Editing a minibinder against a Clp protease N-terminal domain

The target is a Clp protease N-terminal domain-containing protein from Mycobacteriaceae.

Target sequence: MFERFTDMGRRAVVISQQEARALAQKQIGPLHLLLGVLMAENGTAGPVLASLGVEPEGIRRAAVAKYGTDDVDDHELRRPGVADTEGHIPFAEETKKAMEHSLRESLGLDHTYIGTEHLVLGLLTDDSPEVGDVLAGLGAQPQAVRDAVLVRLGGDPAEP

Starting binder sequence: DILWDFLFYLLEAAEVNGEVASESVIRRFYDSLSPEERREIVEEFDNLDDDQKRDYARMFGASPDEEREPRRQFERFRRIFRRLAQ

Predicted starting complex, target first:
Amino acid sequence: MFERFTDMGRRAVVISQQEARALAQKQIGPLHLLLGVLMAENGTAGPVLASLGVEPEGIRRAAVAKYGTDDVDDHELRRPGVADTEGHIPFAEETKKAMEHSLRESLGLDHTYIGTEHLVLGLLTDDSPEVGDVLAGLGAQPQAVRDAVLVRLGGDPAEP
Amino acid sequence: DILWDFLFYLLEAAEVNGEVASESVIRRFYDSLSPEERREIVEEFDNLDDDQKRDYARMFGASPDEEREPRRQFERFRRIFRRLAQ
């Protein structure tokens, strides 16, 4: 199961869950998924974003600023290695929609896989400008990001 | 909806812990849910129409053209959740 996802697409999703927990977030938001894409080291979308000046720390700061951490004990935030084994953190509705859009983008390109580049395309939906606004604030115009990702998808082999 | 959270819980279990989607992993997820959430996931599986099943198979399956194996997995999950809810 999850075989349509590339290894790096799956890793990006898992990292988004881990980062949301580490940042004591109540939900896994679109910025956590973008952070996971950047941190999936062998994914093809990460280098595209990095070439446009987008780095994990900038997205992490934006997630903290946007989503807040008001409901969490500082002690819990500083316990390394204590993964949340007692419950799940739900995905925000916006993140689920981004994942659905990623599938639609892949299908529209006649691709048989969902990679980190498709995840970025799904995150740049007009229905939720959150990711686009953060990228623009970091100097990476959303259209430039979309265009660069589409160029890579059109010319490159699938990521691992 | 809670079906998405379940599928991504299975993904994390596989990628981080090397766990297959056994009944014990599924029970662990189910036990983490509130009583209302337990009711909701059973209803979500029961109310899947053919289009939704196809979309899930496309997203989490190996190929758009191979729907039988993902459908068998979803039916297996549905049966397990109904059993856990009894």

All structures and binding outcomes here are computed predictions, not measurements.

Round 1 tries E15P + E37L. Binder E15, in helix 1, lies against target R10 and V14 and forms a salt bridge with R10, while E37 only grazes target H88. Applied to this binder, the pair is predicted to be highly detrimental to binding, and the starting design remains the current lead. The variant has no reliable modelled pose. Proline removes the charge and probably distorts the helix, though E37L may contribute.

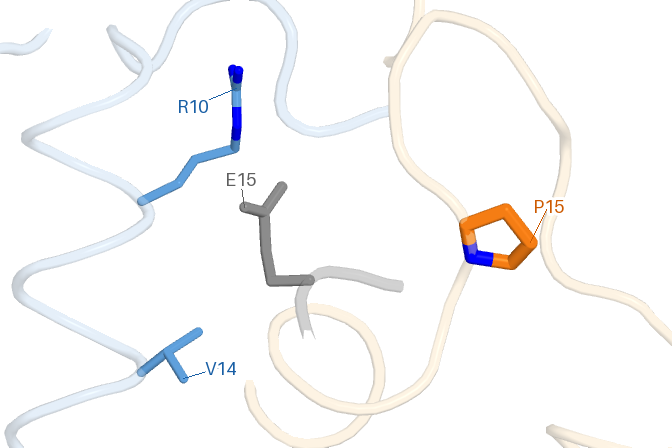
E15P is overlaid on the starting pose near target R10 and V14, with the old side chain gray, the new one orange and target residues blue. Here and below, any dashes link polar atoms that lie close in one sampled model; the discussion ignores those that don't recur across predictions.

Round 2 makes R58L + F60L in helix 4. The backbone of R58 hydrogen-bonds to target R4, and F60 rests on target F2 and F5, with a backbone hydrogen bond to F2. Here's the takeaway: predicted binding improves, and both edits are carried forward. L58 brushes target R4 and L107, L60 sits against target M1 and F2, and binder L10 and D55 gain contacts. Leucines may fit this largely nonpolar patch better, but some contacts also disappear, so the cause is uncertain.

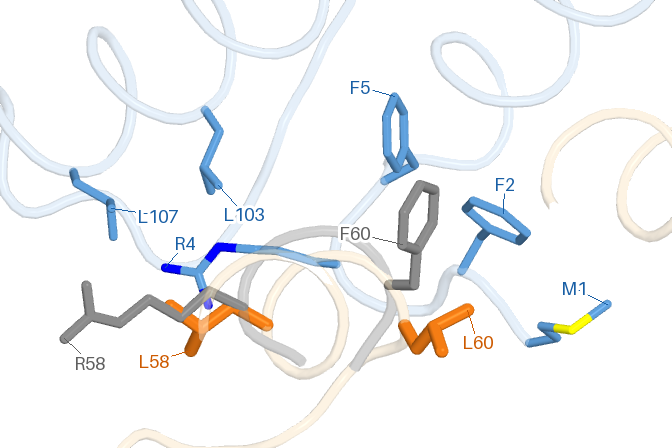
R58L + F60L is shown with target M1, F2, R4, F5, L103 and L107.

Round 3 tests W4F + M59L. W4, in helix 1, touches target K96, M99 and E100, and M59 touches target F5 and L103. The computed outcome is an improvement, making this variant the current lead. F4 trades E100 for target F91, L59 keeps methionine's partners, and binder F8 now reaches target F5. The smaller ring may let helix 1 settle more snugly, although either edit could be responsible.

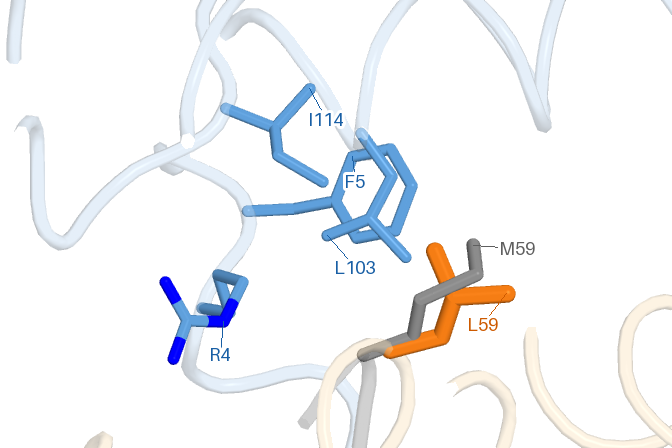
M59L is shown with target R4, F5, L103 and I114.

Round 4 introduces E12D + L59E. E12, in helix 1, contacts target Q17 and T85 and forms a salt bridge with target R21. L59 lies on target F5 and L103. Engineered into the current lead, these edits loosen predicted binding sharply and are dropped. D12 loses the salt bridge, probably because it is too short. E59 gives up the nonpolar contacts and sits near target E100, where like charges should repel.

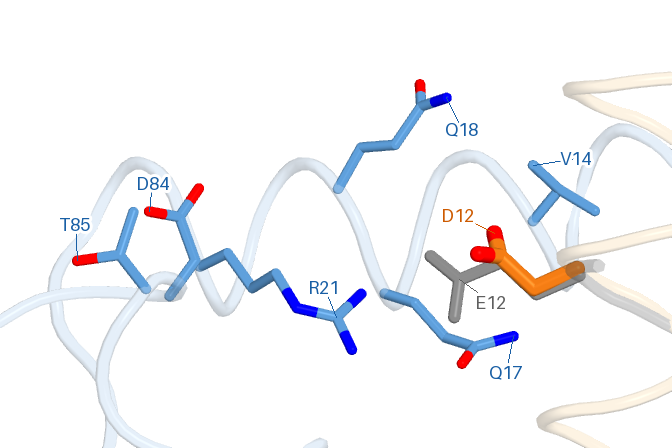
E12D is shown with target V14, Q17, Q18, R21, D84 and T85.

Round 5 combines E12Q + F29E. E12 is the partner of target R21, and F29, in helix 2, leans on target H88. The combination is predicted to be very harmful to binding, so the lead stands. No dependable pose emerges. Glutamine keeps glutamate's length but cannot form a salt bridge, and replacing F29 removes an aromatic surface. Either change could matter.

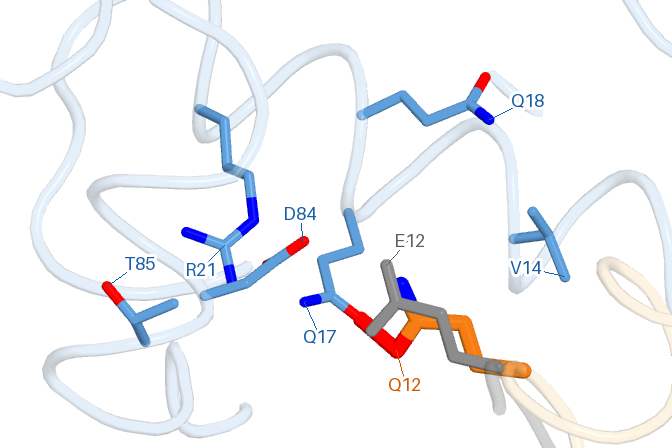
E12Q is shown with target V14, Q17, Q18, R21, D84 and T85.

Round 6 tries F8Q + S32T. F8, in helix 1, nestles among target F2, F5, V13, F91 and M99, with a backbone hydrogen bond to target Q17. S32 touches target G87 and hydrogen-bonds to target H88. The takeaway is that modelled binding deteriorates greatly, and neither edit is kept. Q8 retains only F91, and T32 makes no lasting contact. A polar amide is probably a poor filling for this hydrophobic pocket.

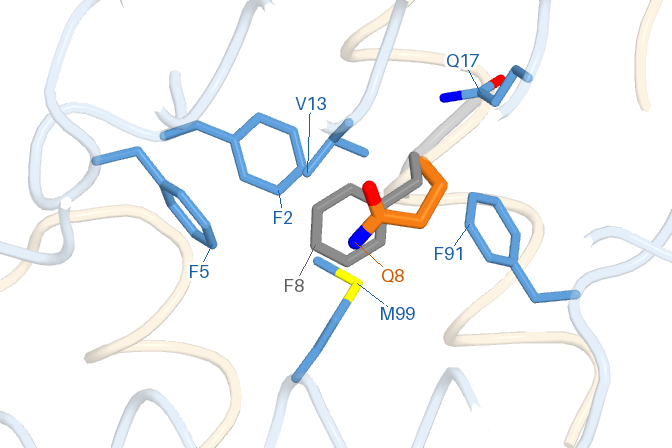
F8Q is shown with target F2, F5, V13, Q17, F91 and M99.

Round 7 makes E19Q + L58Q. Loop residue E19 skims target T85. In the current lead, L58 contacts target R4, L103 and L107, and its backbone hydrogen-bonds to R4. The predicted outcome is a loss, and the lead is unchanged. Q58 keeps the hydrogen bond and L103 but loses the other packing, while Q19 has no stable partner. Since E19 contributed little contact, reduced nonpolar coverage at 58 is the likelier cause.

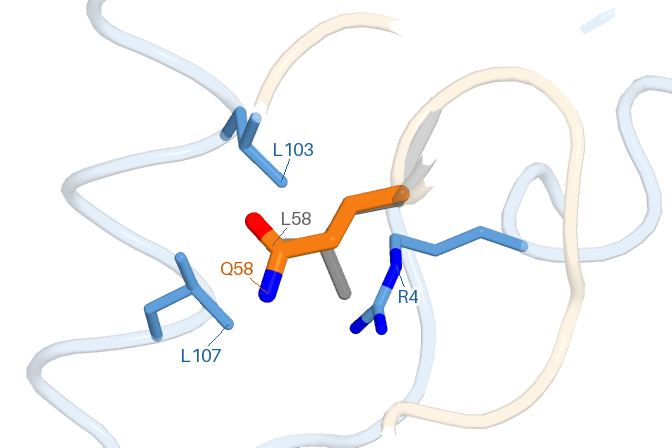
L58Q is shown with target R4, L103 and L107.

Round 8 tests G61V + P70F. Loop residue G61 forms a backbone hydrogen bond with target R4, and P70, in helix 5, has no persistent target contact. Built into the current lead, the edits tighten predicted binding, and both are carried forward. F70 reaches target M1, and V61 still bonds to R4 through its backbone. Binder L60 gains a backbone hydrogen bond with target E3, S32 gains one to the backbone of target H88, and D1 forms a salt bridge with target K96. A firmer hold on the target's N-terminus plausibly helps.

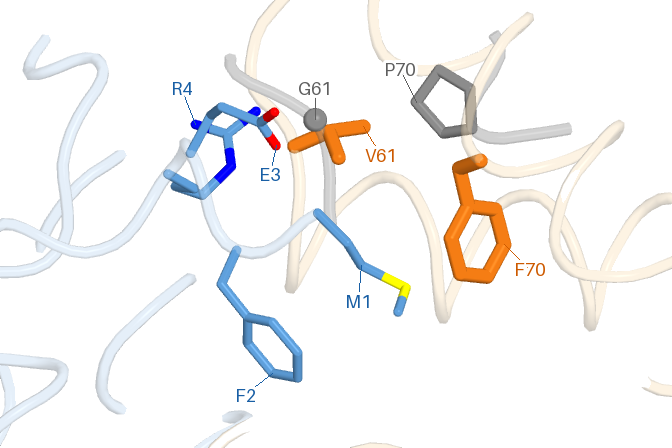
G61V + P70F is shown with target M1, F2, E3 and R4.

Round 9 introduces L7F + E66Q. L7 lightly touches target M1 and F2, and E66 lies against the like-charged target E3. These edits are predicted to be about neutral for binding and are not adopted. F7 rests on M1, and Q66 stays beside E3 without the charge conflict. Both changes look helpful, so the contacts do not explain the flat result.

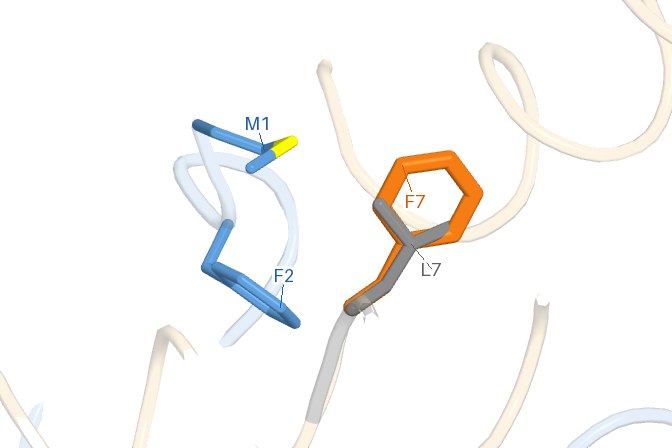
L7F is shown with target M1 and F2.

Round 10 combines L59I + F70Y. L59 now contacts target L103, and F70 covers target M1. Here, predicted binding deteriorates, so the lead holds. I59 touches target F5 instead, Y70 loses M1, and binder L60 loses a backbone hydrogen bond with target R4. Isoleucine's branching or tyrosine's hydroxyl may disturb the fit along the target's N-terminus.

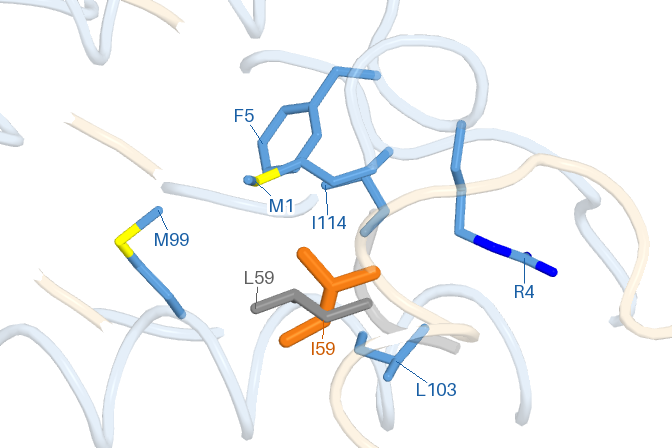
L59I is shown with target M1, R4, F5, M99, L103 and I114.

Round 11 tries F4W + Q52F. F4 sits against target F91, K96 and M99, while Q52, in helix 4, has no regular target partner. The computed outcome is a large loss, and the variant is set aside. W4 keeps only K96, F52 finds no partner, and binder D5 and S32 lose hydrogen bonds to target H88. Tryptophan's bulk may displace helix 1, consistent with round 3, though F52 could also affect the binder's fold.

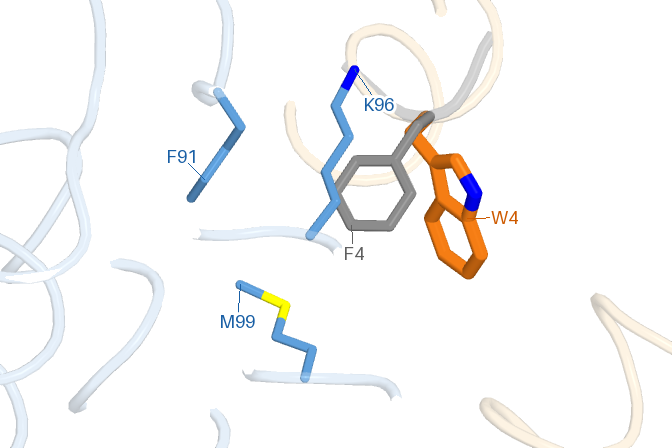
F4W is shown with target F91, K96 and M99.

Round 12 makes E12Q + L59R. E12 touches target Q17, hydrogen-bonds to target Q18 and pairs with target R21, and L59 rests on target L103. Placed in the current lead, the edits weaken predicted binding severely and are discarded. The model cannot place this variant with confidence. Losing the salt bridge and putting a charge on a nonpolar patch are both plausible causes.

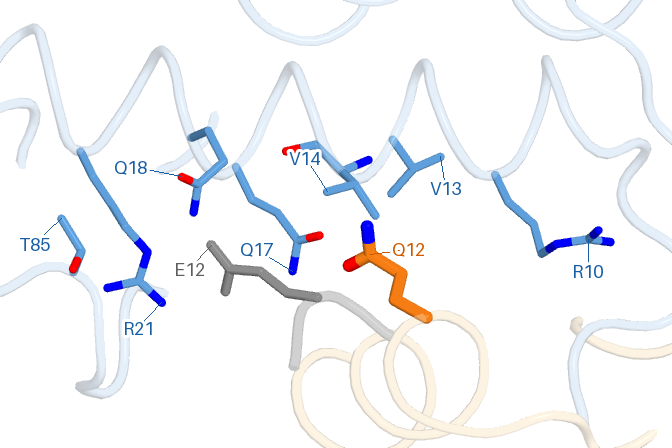
E12Q is overlaid on the lead's pose near target R10, V13, V14, Q17, Q18, R21 and T85.

Round 13 tests F8L + E12V. F8 fills the pocket of target F2, V13, F91 and M99, and E12 engages target Q17, Q18 and R21. This pair is predicted to be strongly detrimental to binding, leaving the lead in place. L8 reaches only F91 and M99, and V12 only Q17. Leucine is hydrophobic but probably too small for the pocket, and valine cannot replace glutamate's polar bonds.

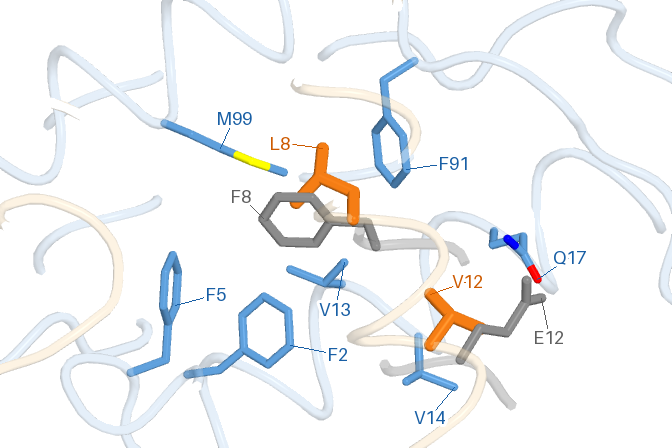
F8L + E12V is shown with target F2, F5, V13, V14, Q17, F91 and M99.

Round 14 introduces L11E + V61E. L11, in helix 1, touches target F2, R10, V13 and V14, and the backbone of V61 bonds to target R4. The takeaway is a steep fall in predicted binding, so neither edit stays. E11 forms a salt bridge with R10 but loses V13 and V14, while E61 keeps its bond and touches target M1. The new ion pair probably cannot repay the cost of placing charge among hydrophobic residues.

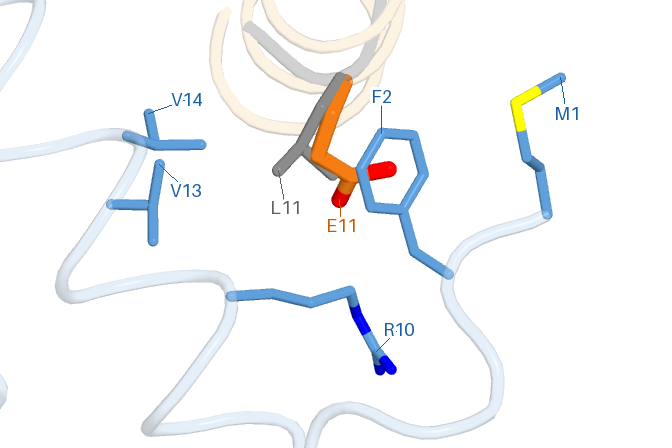
L11E is shown with target M1, F2, R10, V13 and V14.

Round 15 combines F8Y + E66H. F8 occupies the pocket of target F2, V13, F91 and M99, and E66 neighbours target E3. The modelled outcome is a loss, and the lead is retained. Y8 keeps the same contacts and H66 hydrogen-bonds to E3, though binder S32 loses its bond to the backbone of target H88. The contacts explain little, but burying tyrosine's hydroxyl may be costly.

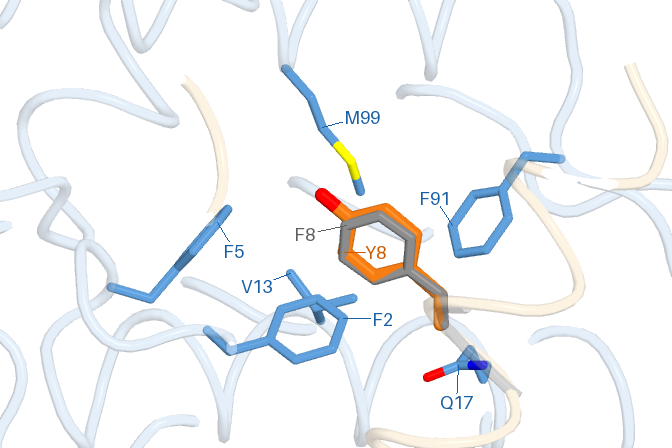
F8Y is shown with target F2, F5, V13, Q17, F91 and M99.

The best design overall is the round 8 lead, carrying W4F + R58L + M59L + F60L + G61V + P70F. It has a confidently modelled interface and is predicted to bind far better than the starting design.

Final binder sequence: DILFDFLFYLLEAAEVNGEVASESVIRRFYDSLSPEERREIVEEFDNLDDDQKRDYALLLVASPDEEREFRRQFERFRRIFRRLAQ

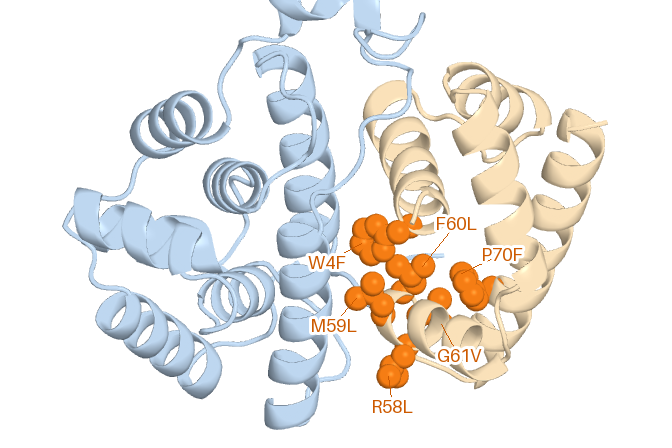
The whole final complex is shown with the target pale blue, the binder pale orange and the changed side chains as orange spheres.

Because edits came in pairs, preferences at single positions are inferences. The predictions favor a hydrophobic face on binder helix 1: phenylalanine at 8 in the pocket of target F2, V13, F91 and M99, phenylalanine rather than tryptophan at 4, and leucine at 11 against target V13 and V14. Acidic residues flank this face, with E12 reaching target R21 and E15 reaching target R10. Binder D1 and D5 pair with target K96, although neither was varied. Binder F29 and S32 hold the target loop around H88.

The predictions also favor leucines at binder 58 and 59 against target L103, and L60, V61 and F70 along target M1 to R4, where backbone hydrogen bonds accompany the packing. They argue against shortening or neutralizing E12, proline at 15, a smaller or more polar residue at 8, and charge at 11 or 59, even when it brings a new salt bridge.